# Nanobody variants against a Streptomyces peptidoglycan-binding domain protein

Target, a peptidoglycan-binding domain-containing protein from Streptomyces: MSGPAAPAAAPSSASSTSASATGSTPQATSWRTSDTLRSGDSGPEVTELQQRLAEASLYTGPMDGTYSESVEDAVRAFQRDRHVRGDPRGAYGPNTRRALESETQEP

Starting binder, a 120-residue nanobody (VHH): QVQLQESGGGLVQAGGSLRLSCAASGSIFSIIYTGWYRQAPGKQRELLASILSNGSTWYADSVKDRFTISRDNAKNTVYLQINSLKPEDTAVYYCNSFIRSSSGRVRLYWGQGTQVTVSS

Modelled complex:
Amino acid sequence: MSGPAAPAAAPSSASSTSASATGSTPQATSWRTSDTLRSGDSGPEVTELQQRLAEASLYTGPMDGTYSESVEDAVRAFQRDRHVRGDPRGAYGPNTRRALESETQEP
Amino acid sequence: QVQLQESGGGLVQAGGSLRLSCAASGSIFSIIYTGWYRQAPGKQRELLASILSNGSTWYADSVKDRFTISRDNAKNTVYLQINSLKPEDTAVYYCNSFIRSSSGRVRLYWGQGTQVTVSS
């Protein structure tokens, strides 16, 4: 037996899928994003951010829904160029969102 | 209604060149972003170059000496000139674009890809 221990493919099942959820599912169904997006986040909210940053001429990276260093750099540049205050630098918080949404169109 | 189509791929000898086109058609008000990507067998898709509506461009280090992205706004077409081709450039090449339609809606569109094969 016993093979070598290639890492057993861990099932990523960690999951509580469905359901199991508890009351509910994990709050994945909250289509409103959290108030702040930051490095390491992913999902459609980040894709929308990438779209808006490209519309503002600040993002040239891949449109992949991942809050990468390139997204962080673009957010920081936006905050600097538009004098946004009140959010951590490089994080897309409520003040930055309000400013970016005021000059771009929702997809 | 809005469609994005790549063309210009084909078989070419090492050292040769091709010009790929990413043409958008339909009710288009403006094109905000276009990216050119490739995916070789067994590899992940990678971004090679992009261009924004203000003309700003970006290139991956692996291709910046040989590839040039440009656009022709009158034709709603973005080009990727790919020079000094090597067998390692063999892949399917894709474009995507954020396009604002005449109704004002912005969406991301992908083309279906064009094959580039470089023979040695």

The site comprised a target helix bearing Gln51, Ala54 and Glu55, the following loop from Ser57 to Met63, and Gln105 near the C-terminus. Nanobody residues are numbered sequentially, without an antibody scheme. All structures and effects were computed, and none was confirmed by experiment.

## S56R and V106L

Checked in silico, S56R with V106L looked like an upgrade on the starting binder. In CDR2, Ser56 had made no steady contact, whereas the longer Arg56 hydrogen-bonded to the backbone of target Ser57 and lay against Thr60. In CDR3, Val106 and Leu106 both only grazed the target. A few contacts lapsed elsewhere. Arginine's reach offered a plausible explanation, though neither replacement was tested alone. Both entered the running best.

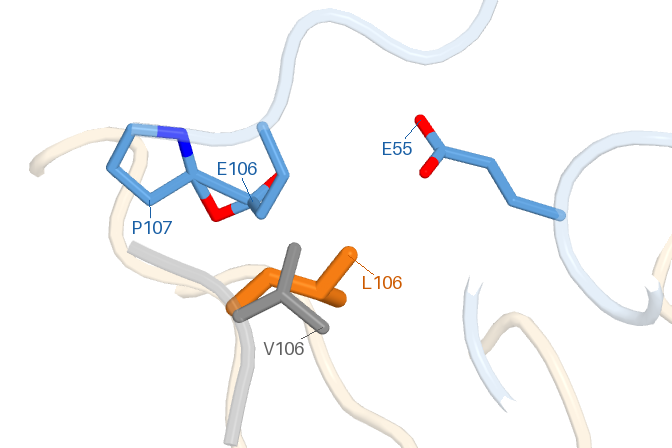
V106L beside target Glu55, Glu106 and Pro107, with the old side chain gray, the new one orange and target residues blue. Only one of the repeated predictions is pictured each time, with dashes for its possible hydrogen bonds; the discussion ignores those that don't recur across predictions.

## R105S and L108F

R105S with L108F, both in CDR3, was predicted to make the binder far less potent than the running best. Position 105 made no steady contact either way. Leu108 had rested on target Met63, and Phe108 added Gln51, but framework Tyr37 lost its packing on target Pro62 and its hydrogen bond to the Met63 backbone. The bulkier ring may have disturbed that fit.

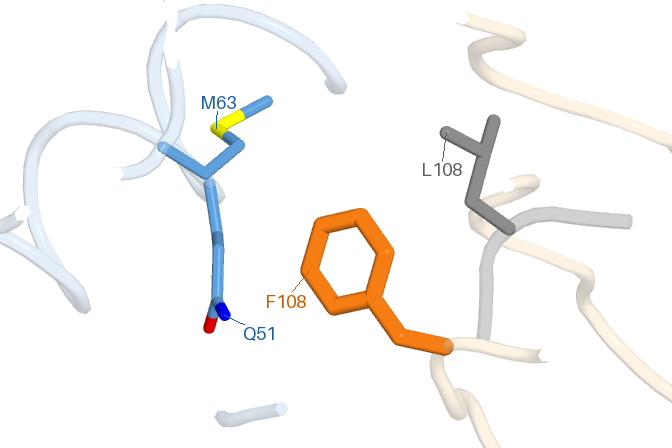
L108F with target Gln51 and Met63.

## F98K and L108T

Under F98K and L108T, predicted affinity dropped sharply, and the binder could not be placed reliably. In CDR3, Phe98 had lain against target Gln51 and Leu108 against Met63. Trading both hydrophobic side chains for a charged and a small polar one probably undermined this patch.

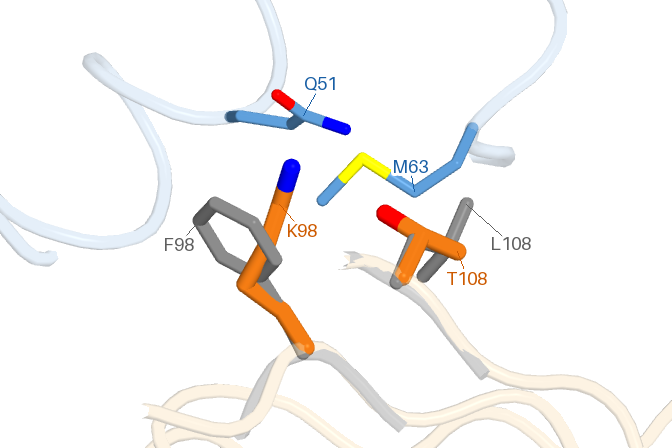
F98K and L108T laid onto the earlier pose, with target Gln51 and Met63.

## Y33I and L52N

Following Y33I and L52N, the modelled complex showed badly impaired binding. Tyr33, in CDR1, had touched target Ala54, Thr60 and Met63 and hydrogen-bonded to the Gly61 backbone. Leu52, in CDR2, had touched Ser57 and Thr60. Each replacement kept only Thr60, the pose shifted, and the binder's Tyr37 and Leu108 lost their hold on Met63. Either change could have been responsible.

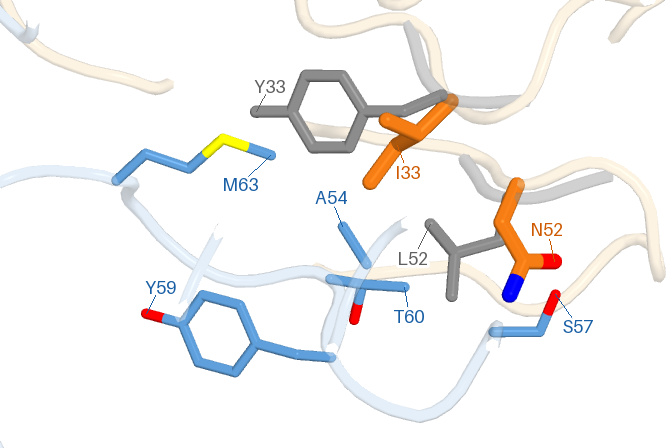
Y33I and L52N, with the old binder laid onto the new pose, near target Ala54, Ser57, Tyr59, Thr60 and Met63.

## N54G

N54G, checked in silico, looked like a major downgrade and gave no dependable pose. The binder's Asn54, in CDR2, had only brushed target Ser57, too little to explain the result. Glycine may have loosened the CDR2 turn.

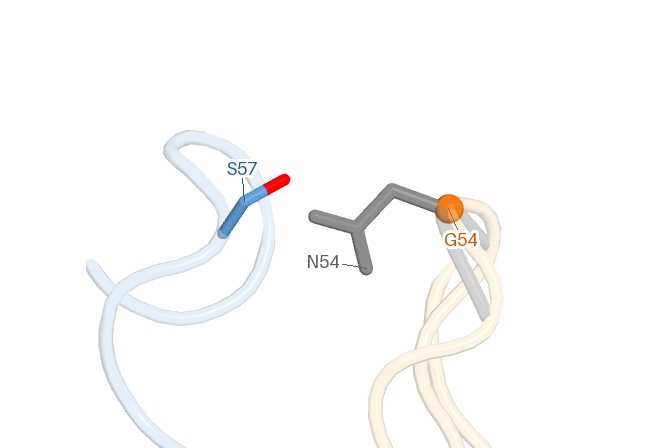
N54G laid onto the earlier pose, with target Ser57.

## Y33L

Y33L was predicted to leave the binder much less potent. Of the tyrosine's target partners, leucine retained only Thr60, and it could not hydrogen-bond to Gly61 through its side chain. The pose moved, separating binder Ile32 from target Glu55 and binder Tyr37 from Pro62 and Met63. Hydrophobicity alone seemed insufficient here.

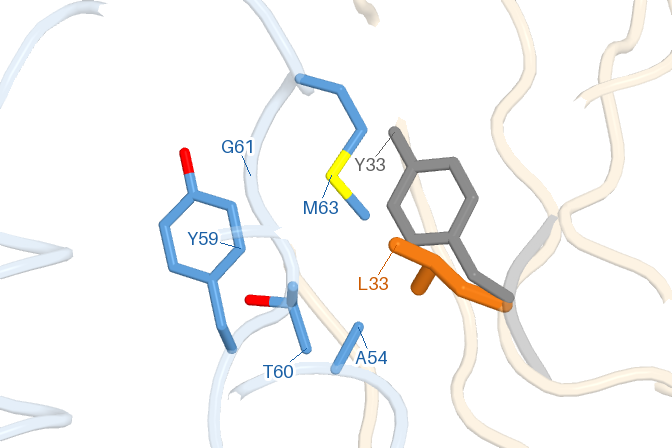
Y33L, with the old binder laid onto the new pose, near target Ala54, Tyr59, Thr60, Gly61 and Met63.

## Y33N

Under Y33N, computed affinity fell steeply and no trustworthy pose emerged. Asparagine can donate hydrogen bonds, but it was probably too short to reach the target backbone at Gly61 as tyrosine had.

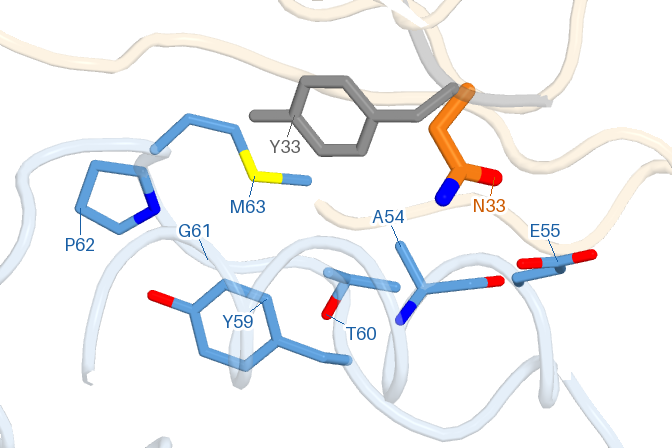
Y33N laid onto the earlier pose, with target Ala54, Glu55 and Tyr59 through Met63.

## W58Y

Following W58Y, the complex showed improved predicted binding. Trp58, in CDR2, had sat against target Thr60, while the smaller tyrosine only skimmed it, so the contacts did not explain the gain. Tyr58 joined the running best.

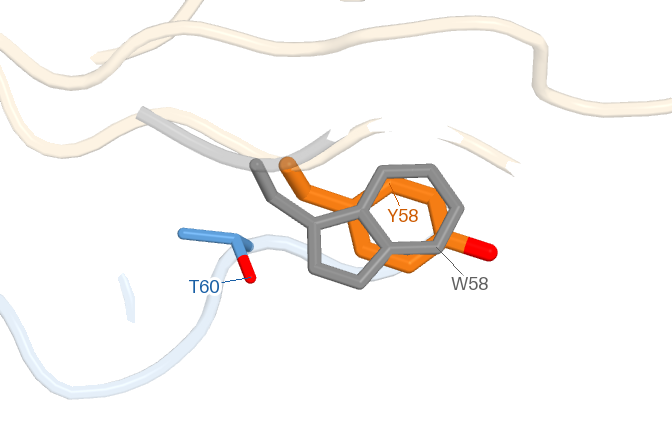
W58Y with target Thr60.

## Y33I and L108V

In silico, Y33I with L108V looked like a large downgrade. Ile33 kept only target Thr60, and the shorter Val108 no longer reached Met63. Binder Tyr37 also came away from Pro62 and Met63. New contacts from the binder's Ile32, Phe98 and Arg100 apparently did not compensate.

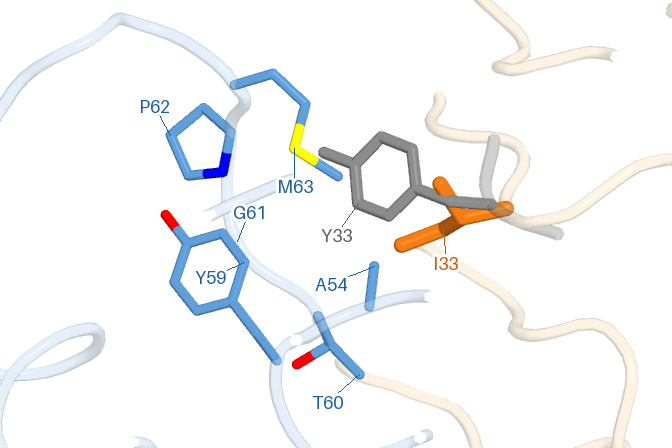
Y33I with target Ala54 and Tyr59 through Met63.

## Y33I

Y33I alone was predicted to render the binder far less potent, so this replacement needed no partner to cause a large loss. The packing on target Ala54 and Met63 disappeared, along with the Gly61 hydrogen bond. In the framework, Tyr37 lost its bond to Met63 and Leu47 left Pro62, suggesting that Tyr33 helped seat its neighbors on the target loop.

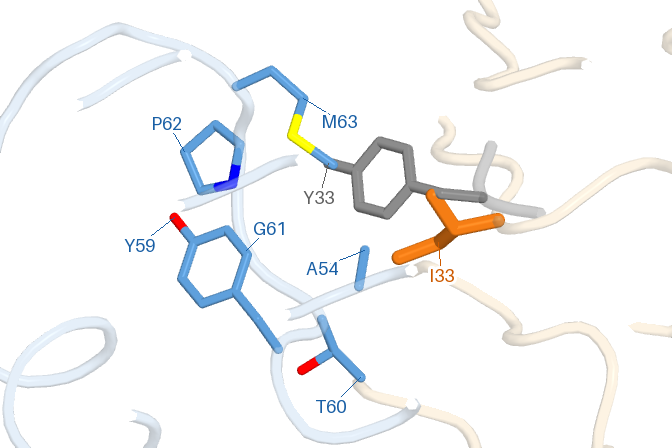
Y33I with target Ala54, Tyr59, Thr60, Gly61, Pro62 and Met63.

## S30R and Y33I

Under S30R and Y33I, predicted affinity moved far downward. Position 30, in CDR1, made no steady contact as serine or arginine. Ile33 again held only target Thr60, and the backbone hydrogen bonds made by binder Tyr37 and Arg56 were lost. Y33I was probably enough to account for the decline.

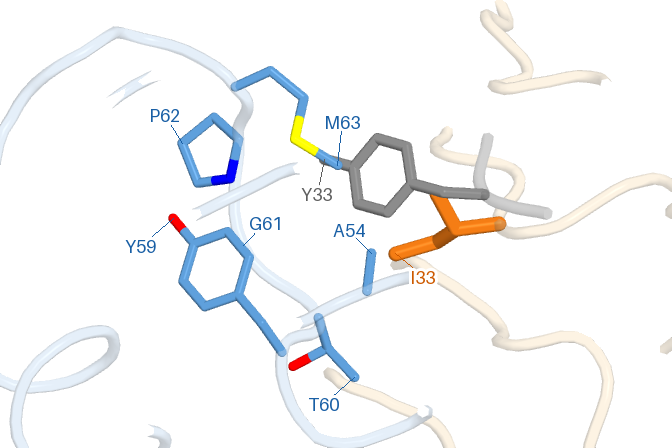
Y33I with target Ala54 and the loop from Tyr59 to Met63.

## R56S and Y58W

Following R56S and Y58W, two reversions to starting residues, modelled binding was heavily impaired. Ser56 gave up arginine's hydrogen bond to the target Ser57 backbone and its packing on Thr60. Trp58, like Tyr58, only grazed Thr60, and binder Gly104 lost a backbone hydrogen bond to target Gln105. The result was consistent with a useful role for Arg56, but Y58W also undid an earlier gain.

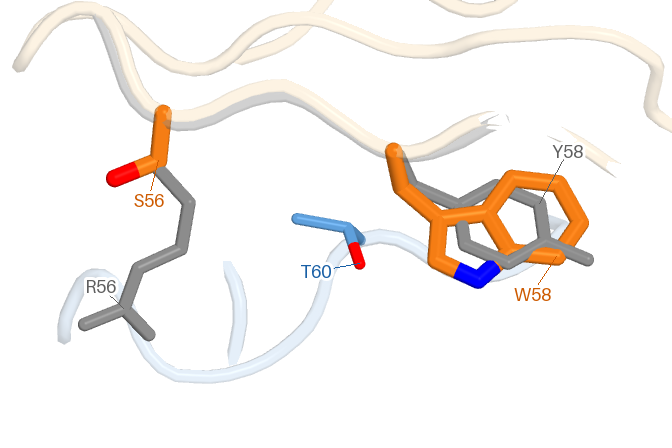
R56S and Y58W, with the old binder laid onto the new pose, near target Thr60.

## S50Y and L108G

Checked in silico, S50Y with L108G looked like a severe downgrade, with no reliable placement. Ser50, in CDR2, had hydrogen-bonded to the target Thr60 backbone, where a tyrosine may have been too large. Glycine at 108 also removed the side chain that had covered target Met63.

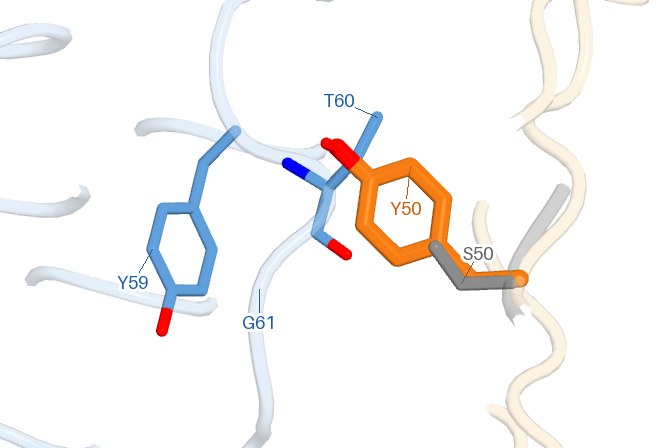
S50Y laid onto the earlier pose, with target Tyr59, Thr60 and Gly61.

## S30R and F98L

S30R with F98L was predicted to make the binder more potent. Arg30, like Ser30, made no steady contact. Leu98 kept phenylalanine's contact with target Gln51 but not with Pro107, and binder Arg100 settled against Gln105. A smaller hydrophobic residue may have let CDR3 fit better, although the contribution of S30R was not separated. Both were carried into the running best.

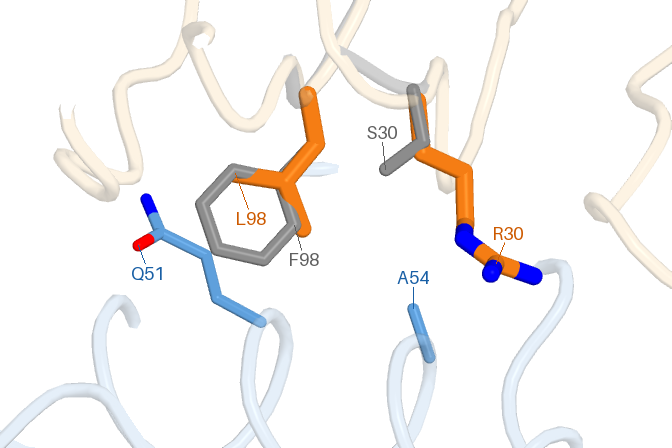
F98L and S30R, with the old binder laid onto the new pose, near target Gln51 and Ala54.

## S50G and L52I

Under S50G and L52I, computed affinity moved steeply downward and the pose became uncertain. Glycine removed the hydroxyl next to the target Thr60 backbone. Leu52 had nestled among target Ala54, Ser57, Tyr59 and Thr60, a niche that β-branched isoleucine may have fitted poorly.

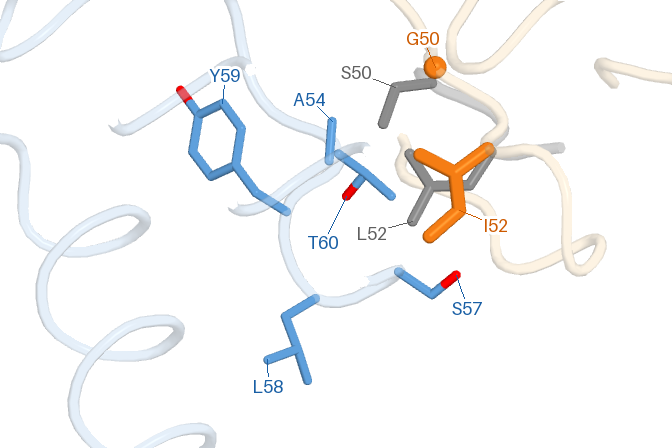
L52I and S50G with target Ala54 and Ser57 through Thr60.

## Y33Q and Y58W

Following Y33Q and Y58W, predicted binding was essentially unchanged. Gln33 exchanged tyrosine's packing for hydrogen bonds to the backbone of target Tyr59, Thr60 and Gly61, while Trp58 lay on Thr60 as Tyr58 now did. Binder Tyr37 and Leu47 lost contacts with the loop, but Leu98 gained Met63 and Arg100 bonded to the backbone of target Gln105 and Glu106. Glutamine apparently combined the reach that asparagine lacked with the polarity missing from leucine and isoleucine. The running best was retained.

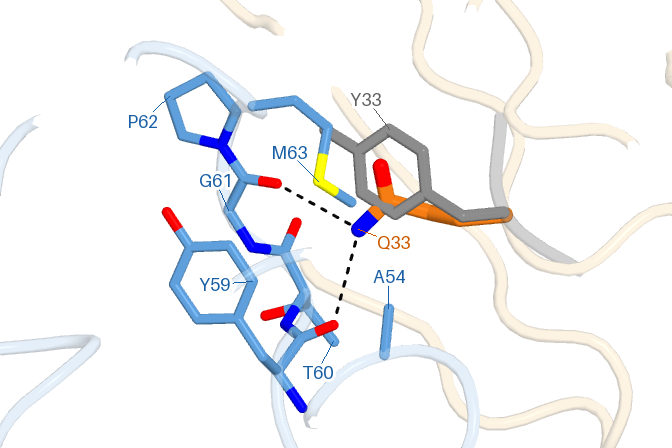
Y33Q with target Ala54 and Tyr59 through Met63.

## S50G and L52G

In silico, S50G with L52G looked like a substantial downgrade. Both glycines merely brushed target Thr60, forfeiting the Ser50 hydrogen bond and the broad packing of Leu52. The pose shifted, and the binder's Ile32, Tyr33 and Tyr37 each lost contacts, suggesting that this part of CDR2 helped position the whole binding face.

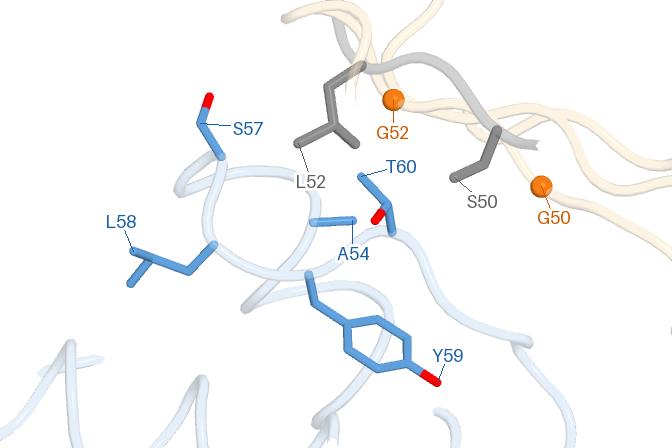
L52G and S50G with target Ala54 and Ser57 through Thr60.

## Y33V and S50T

Y33V with S50T was predicted to render the binder far less potent. The hydrogen bonds to target Gly61 and Thr60 both vanished and the binder adopted a different pose, with Val33 on target Pro44 and Thr47, and Thr50 just grazing Thr47 and Met63. Altering both anchors at once probably released it from the loop.

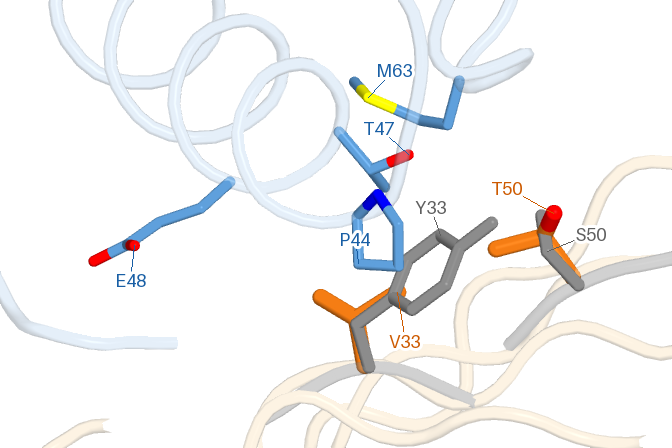
Y33V and S50T, with the old binder laid onto the new pose, near target Pro44, Thr47, Glu48 and Met63.

## Y58M and L106I

Under Y58M and L106I, predicted affinity declined markedly. Met58 still lay on target Thr60, and Ile106 packed on Pro107 where Leu106 had only skimmed Glu55. However, binder Arg56 left Thr60 and Arg100 left Gln105. The aromatic ring at 58 may have supported Arg56, but these modest changes did not clearly explain so large a loss.

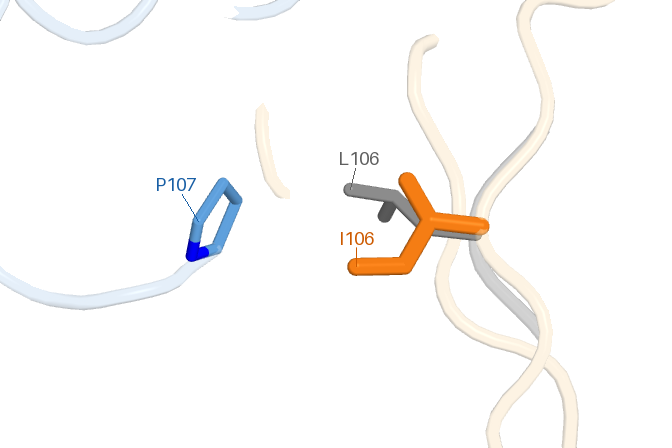
L106I, with the old binder laid onto the new pose, near target Pro107.

## Overall best design

The best design carried S30R, S56R, W58Y, F98L and V106L. It was predicted to bind far better than the starting nanobody, with a confidently modelled interface.

Final sequence: QVQLQESGGGLVQAGGSLRLSCAASGSIFRIIYTGWYRQAPGKQRELLASILSNGRTYYADSVKDRFTISRDNAKNTVYLQINSLKPEDTAVYYCNSLIRSSSGRLRLYWGQGTQVTVSS

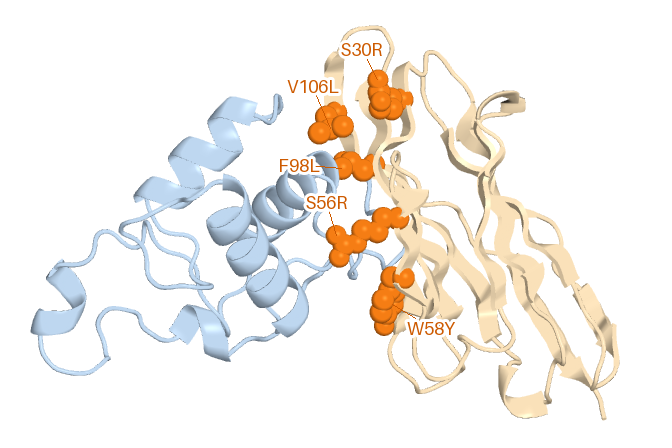
The final complex, with the target pale blue, the binder pale orange and side chains that differ from the start as orange spheres.

## What the target wanted from a binder

The predictions favored hydrogen bonds to the backbone of the target's Ser57–Met63 loop, surrounded by hydrophobic packing. In the best design, binder Arg56 bonded to Ser57, Ser50 to Thr60, Tyr33 to Gly61 and Tyr37 to Met63. Position 33 appeared to need a long hydrogen-bonding side chain: tyrosine, or glutamine in the one combination tried.

Around these anchors, the favored binder had leucines at 52, 98 and 108, against target Ala54 and the loop, Gln51, and Met63 respectively. Tyrosine was preferred to tryptophan at 58 when compared alone. Ile32 on the helix, Leu47 on the loop, Trp110 on target Pro7 and the Arg100 salt bridge to Glu55 completed the interface but were never varied.

The predictions argued against isoleucine, leucine or asparagine at binder position 33 and glycine at 54. Every variant that replaced Ser50, Leu52 or Leu108 also fared much worse, though always with a second replacement present, so the case for keeping each of those was less direct.